Biochemist: The target is a bacterial shikimate kinase: MDERRVLILGNSGSGKTTAARTLGLPHLGLDTVAWTEPGVRAPLAESHEAIQDFHSTHPSWVMDGSYAGLAEMATPLCTEFWFLNPGVDACLAHCRQRPWEPEKYDSPEAQDERLAFLLNWVRSYDTREDEYGLAAHRALFERFGGSKREVTASGAAPPDQAASG

The starting binder is: MKRAEVSVKWEKDKAYVRLILGENKIVDFVVEIKNGLAVIYKDEDSKEPIAEIPPNGKPVDVEVDGEIIKIVLIPSESEDYITIVYEYEE

Predicted starting complex, target first:
Amino acid sequence: MDERRVLILGNSGSGKTTAARTLGLPHLGLDTVAWTEPGVRAPLAESHEAIQDFHSTHPSWVMDGSYAGLAEMATPLCTEFWFLNPGVDACLAHCRQRPWEPEKYDSPEAQDERLAFLLNWVRSYDTREDEYGLAAHRALFERFGGSKREVTASGAAPPDQAASG
Amino acid sequence: MKRAEVSVKWEKDKAYVRLILGENKIVDFVVEIKNGLAVIYKDEDSKEPIAEIPPNGKPVDVEVDGEIIKIVLIPSESEDYITIVYEYEE
Repeated sequence: MDERRVLILGNSGSGKTTAARTLGLPHLGLDTVAWTEPGVRAPLAESHEAIQDFHSTHPSWVMDGSYAGLAEMATPLCTEFWFLNPGVDACLAHCRQRPWEPEKYDSPEAQDERLAFLLNWVRSYDTREDEYGLAAHRALFERFGGSKREVTASGAAPPDQAASG
Repeated sequence: MKRAEVSVKWEKDKAYVRLILGENKIVDFVVEIKNGLAVIYKDEDSKEPIAEIPPNGKPVDVEVDGEIIKIVLIPSESEDYITIVYEYEE
């Protein structure tokens, strides 16, 4: 009854990480269990095991991600499913707010090149047919039968932090 | 179509990729991010790209060392890495 397990799905830049942080629960970013090493996707069975292990060690949690295949593994475990869908323009704007990261890049120009690449990815969300696109996210959200919410307001607080009512 | 075994080493804005295809054929190349695209070079010293690929989730056929390789680019949200899924025709 008092346990809370929130799954948050959405495009890059949709505010998933901010929403997750605001909940103040143990947090698993699904992207962090998507890879065995930089640039190499983990077998789905290993990602599934990591999700199950996190669930078994935390009675309450928040998980967020963009990969519908991994998010689907969390759907039998979650008590709430949030789909953050503020629109592509809002996602692009949010991604452009990245601060300068001198520990990762040799110059602001190098960082801007990586950001440009990410923005092209984010821009295609509405038309992609892969597991990261709008169609996949909507299909997963629509077939979820439990407590769920779709958030379309740009920059909105998590649904349970909106005005009490 | 078959998926290659892949090894990727990222150094800041470059990825050094090794594919192991059937018949133990090895294909190496370098990926650099430029102008919002993944630019593929035969090696670090090459000045001429062999392909420029947008990150739109669609597979792109690229010829490297006489092999046709299907590449899909997926950015990592948390690590700023790019995942490349490789398939090839025998």

Structural biologist: Every structure and effect on binding discussed here is computed rather than measured.

Biochemist: Take I to K at position 74 of the binder, with Y to L at 81. What is the predicted consequence?

Structural biologist: Decline, a large one. The original I74 rests on the target's W121 and Y132, and Y81 on its P38. With both mutated, no reliable pose emerges. Lysine may suit that aromatic patch poorly, but either mutation could be responsible.

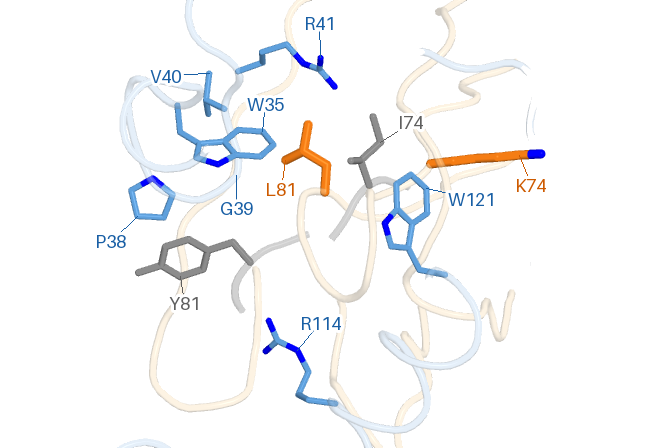
I to K at 74 and Y to L at 81, overlaid on the template's pose near target W35, P38 and W121, with old side chains gray, new ones orange and target residues blue. These views use one predicted model apiece and draw its polar contacts as dashes; the text goes by what most predictions agree on, which may be fewer bonds.

Biochemist: With I to E at position 74 and D to Q at 80, is the predicted binder stronger or weaker?

Structural biologist: Much weaker, with no dependable placement. Position 74 again receives a charge, while glutamine cannot reproduce D80's salt bridges to the target's R98 and K104. Both could matter.

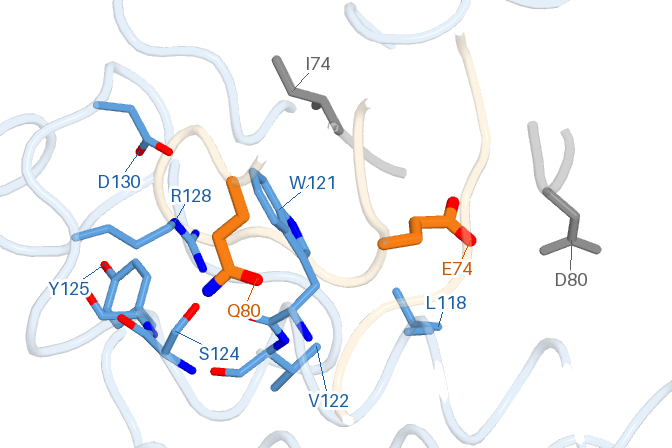
I to E at 74 and D to Q at 80, overlaid on the template's pose near target W121, R128 and D130.

Biochemist: Tell me what G to D at position 36, with D to L at 80, does to predicted affinity.

Structural biologist: Lowers it sharply, leaving the pose uncertain. The template's G36 makes a backbone hydrogen bond to target N120, perhaps in a conformation that favors glycine. Leucine also removes the charge at 80, so the causes are entangled.

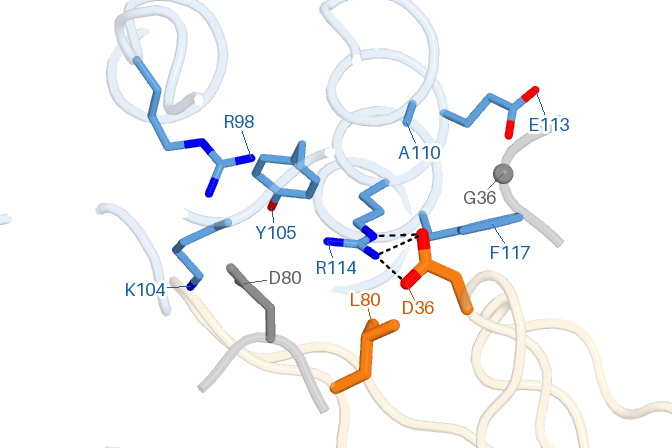
G to D at 36 and D to L at 80, with target R98, K104, E113 and F117.

Biochemist: True or false: P to H at position 55, with Y to D at 81, boosts predicted affinity.

Structural biologist: False; it falls steeply, and no convincing complex forms. The template's P55 nestles against target F117, N120 and W121, where histidine may fit badly. Aspartate at 81 also removes the ring that meets target P38.

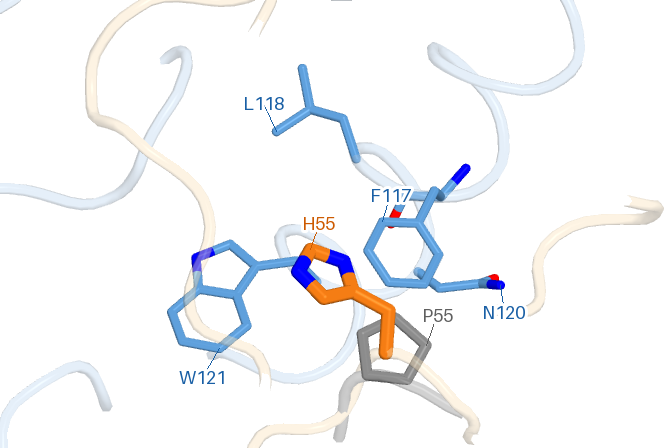
P to H at 55, with target F117, N120 and W121.

Biochemist: Is A to M at position 38, with T to I at 83, neutral for predicted binding?

Structural biologist: No, it's strongly detrimental, with no trustworthy pose. The binder's A38 lies against target F117, and T83 against W35. Both replacements are bulkier, so crowding is plausible.

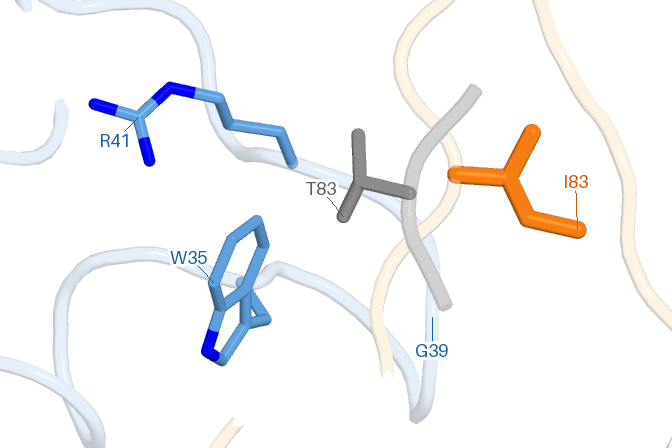
T to I at 83, with target W35, G39 and R41.

Biochemist: For N to G at position 35 and P to F at 59, is the predicted effect positive, negative or null?

Structural biologist: Positive, so this becomes the template. Glycine keeps the backbone hydrogen bond to target E113, and neither residue at 59 makes lasting target contact. The binder's L73 loosens from F117, and E77 and D80 each lose a hydrogen bond. These contacts don't explain the gain.

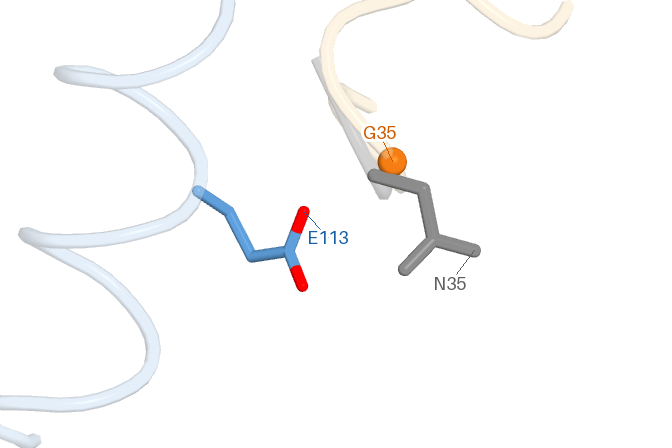
N to G at 35, with target E113.

Biochemist: Give me the modelled consequence of P to L at position 55 with L to K at 73.

Structural biologist: A severe decline, without a credible pose. The template's L73 only grazes target F117 and W121, but lysine brings a charge near those rings just as the P55 ring is removed.

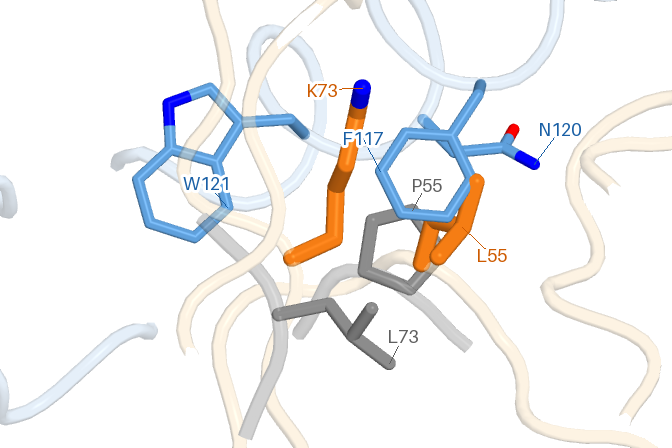
P to L at 55 and L to K at 73, overlaid on the template's pose near target F117, N120 and W121.

Biochemist: Would P to V at position 55, with T to I at 83, be predicted to bind more strongly or weakly?

Structural biologist: Far more weakly, and the placement is unreliable. Valine is near proline's size but lacks its backbone constraint, which may matter. However, T83, which touches target W35 and G39, changes too.

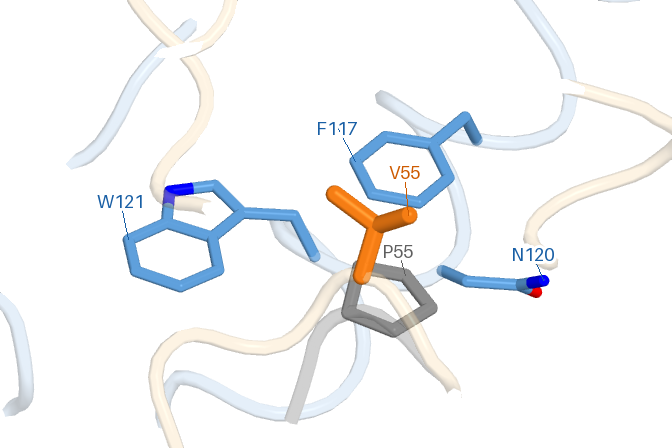
P to V at 55, overlaid on the template's pose near target F117, N120 and W121.

Biochemist: What does I to E at position 33, with I to V at 82, do to expected affinity?

Structural biologist: Lowers it. Like isoleucine, E33 lies against target R114 and F117, and it adds a salt bridge to R114. V82 still reaches F117. The bridge may not repay the loss of hydrophobic surface around that ring.

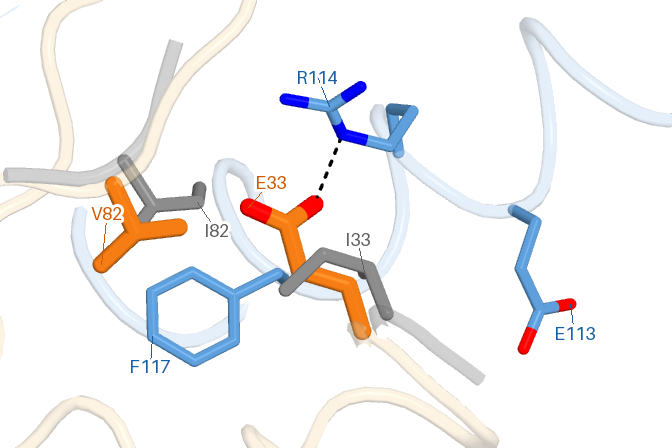
I to E at 33 and I to V at 82, with target E113, R114 and F117.

Biochemist: True or false: A to V at position 38, with P to L at 55, raises computed affinity.

Structural biologist: False; it drops heavily, with no settled pose. Both original residues touch target F117, and enlarging them together may leave its ring too little room.

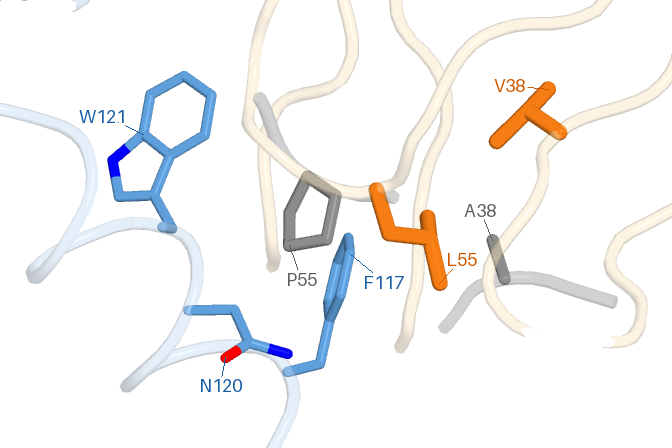
A to V at 38 and P to L at 55, with target F117, N120 and W121.

Biochemist: Is P to K at position 55, alone, predicted to be neutral?

Structural biologist: No, it's very detrimental, and the model cannot place the binder reliably. This isolates position 55. Since designs with histidine, leucine and valine there also fare badly, I infer that proline's compact, rigid ring suits target F117, N120 and W121.

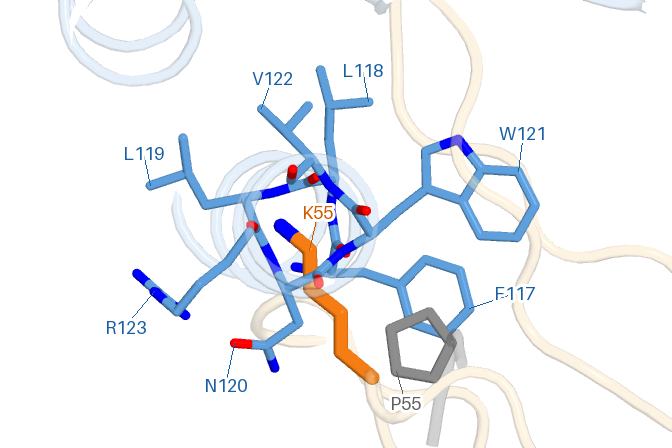
P to K at 55, overlaid on the template's pose near target F117, N120 and W121.

Biochemist: Is the computed effect of L to P at position 73 positive, negative or null?

Structural biologist: Strongly positive, giving a new template. Proline sits against target F117, which leucine only brushes, and the pose shifts. The binder's S7 now meets W35, and E77 and S78 gain backbone hydrogen bonds to R98 and K104, respectively, while S76 and S78 lose their bonds to D31. Proline may reshape the strand's end for a closer fit.

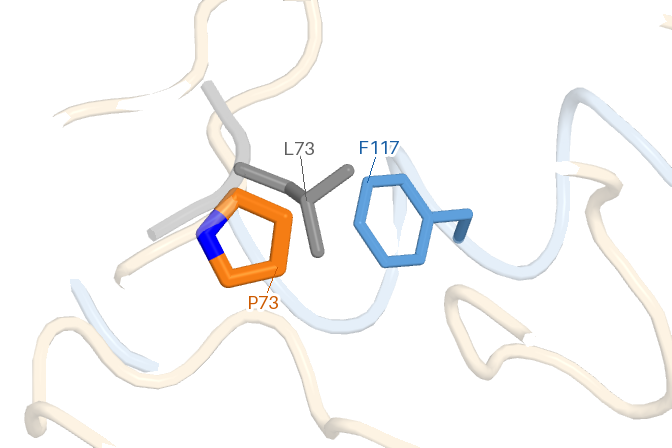
L to P at 73, with target F117.

Biochemist: A verdict on the predicted consequence of I to V at position 53?

Structural biologist: Decline, and a steep one, with no secure pose. The template's I53 hardly reaches target F117, so contacts don't explain it. The missing carbon might support the binder's own core.

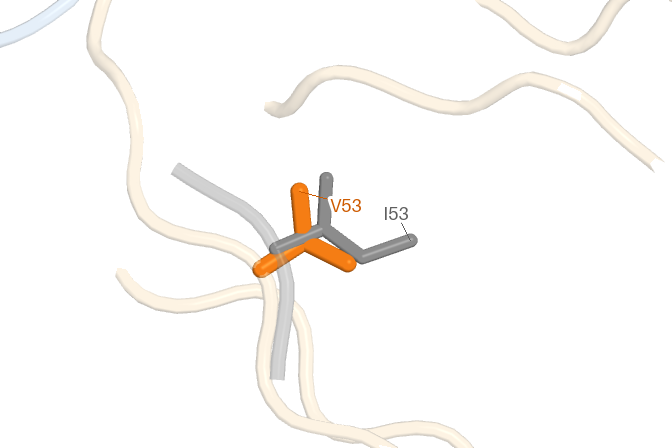
I to V at 53, overlaid on the template's pose, with no target residue close enough to draw.

Biochemist: With V to S at position 72 and E to L at 79, is predicted binding stronger or weaker?

Structural biologist: Stronger, and both enter the template. Glutamate at 79 touches target R114 and L118; leucine adds R98 and L115, although binder S78 loses its bond to K104. Leucine plausibly suits those leucines and arginine stems. Position 72 makes no persistent contact either way, but its contribution isn't separated.

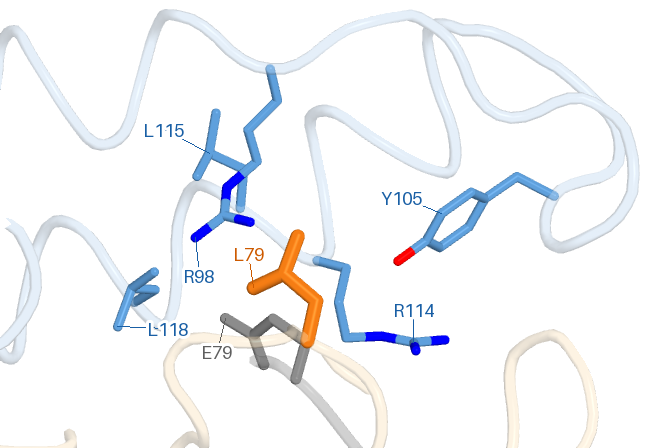
E to L at 79, with target R98, R114, L115 and L118.

Biochemist: Tell me how E to Y at position 77 affects modelled affinity.

Structural biologist: Leaves it about unchanged, so glutamate stays. Tyrosine gives up contact with target S12, a hydrogen bond to G13's backbone and a salt bridge to K16. It meets C95 instead and keeps the backbone bond to R98, while binder S78 regains K104. These exchanges may cancel.

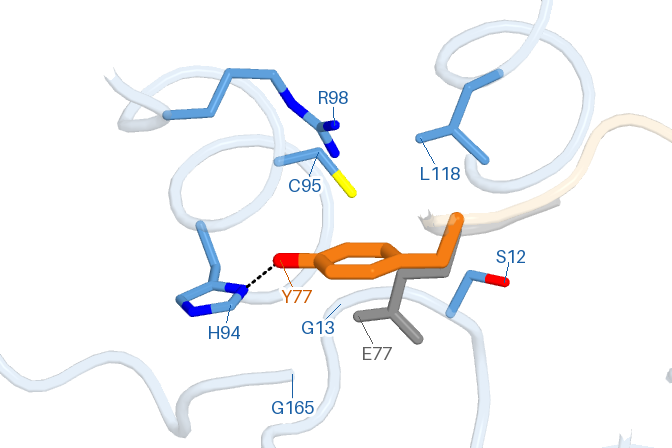
E to Y at 77, with target S12, G13, C95 and R98.

Biochemist: True or false: I to W at position 53, with P to A at 75, improves predicted affinity.

Structural biologist: False; it goes far down. Alanine keeps target F117 and W121 but loses proline's contact with L118, and W53 finds no stable target contact. Elsewhere, gains such as binder P55 bonding to R128 accompany losses such as W10 leaving R114. Poorer packing at 75 or a disturbed core at 53 could be responsible.

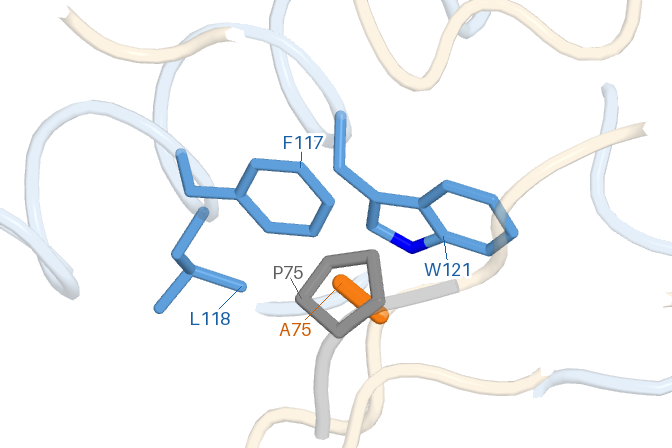
P to A at 75, with target F117, L118 and W121.

Biochemist: Is V to H at position 6 neutral in the predictions?

Structural biologist: Yes, roughly, so valine stays. It skims target V40, whereas histidine skims G39, and binder Y81 loses contact with W35. Position 6 appears peripheral.

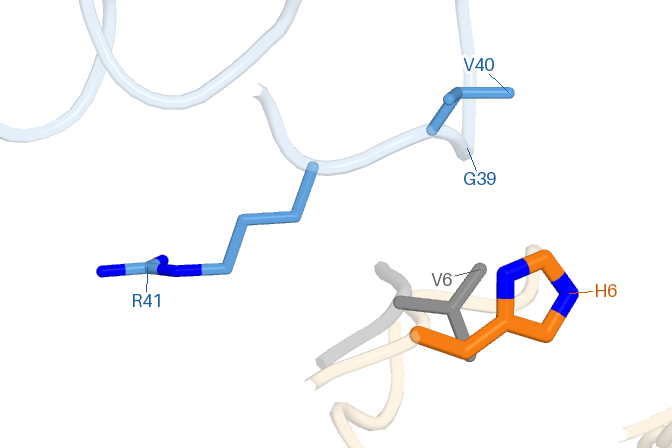
V to H at 6, with target G39, V40 and R41.

Biochemist: Which design comes out best overall?

Structural biologist: The template carrying G35, F59, S72, P73 and L79, predicted with a confident interface to bind far better than the start: MKRAEVSVKWEKDKAYVRLILGENKIVDFVVEIKGGLAVIYKDEDSKEPIAEIPPNGKFVDVEVDGEIIKISPIPSESLDYITIVYEYEE

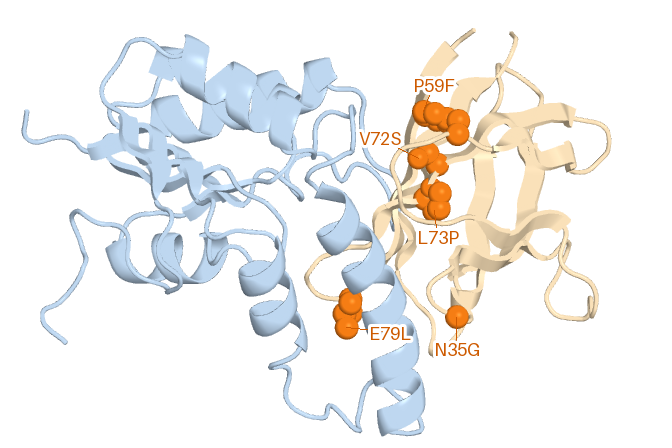
The final complex, with the target pale blue, the binder pale orange and side chains that differ from the start as orange spheres.

Biochemist: What does this target want from a binder?

Structural biologist: The predictions favor close, nonpolar packing around the target's helical F117 and W121. The binder supplies prolines at 55, 73 and 75, a small alanine at 38, and isoleucines at 33, 74 and 82. Leucine at 79 extends that surface toward target L115 and L118.

Around it, binder G35 and G36 make backbone hydrogen bonds to target E113 and N120, and binder E5, K12, E77 and D80 pair with target R41, D106, K16 and K104, respectively. Positions 6 and 77 each tolerate the replacement tried.

The predictions most clearly discourage replacing binder P55 or shortening I53. Less certainly, since those mutations come paired, they argue against charge at 33, 73 or 74, bulk at 38 and removing the acid at 80.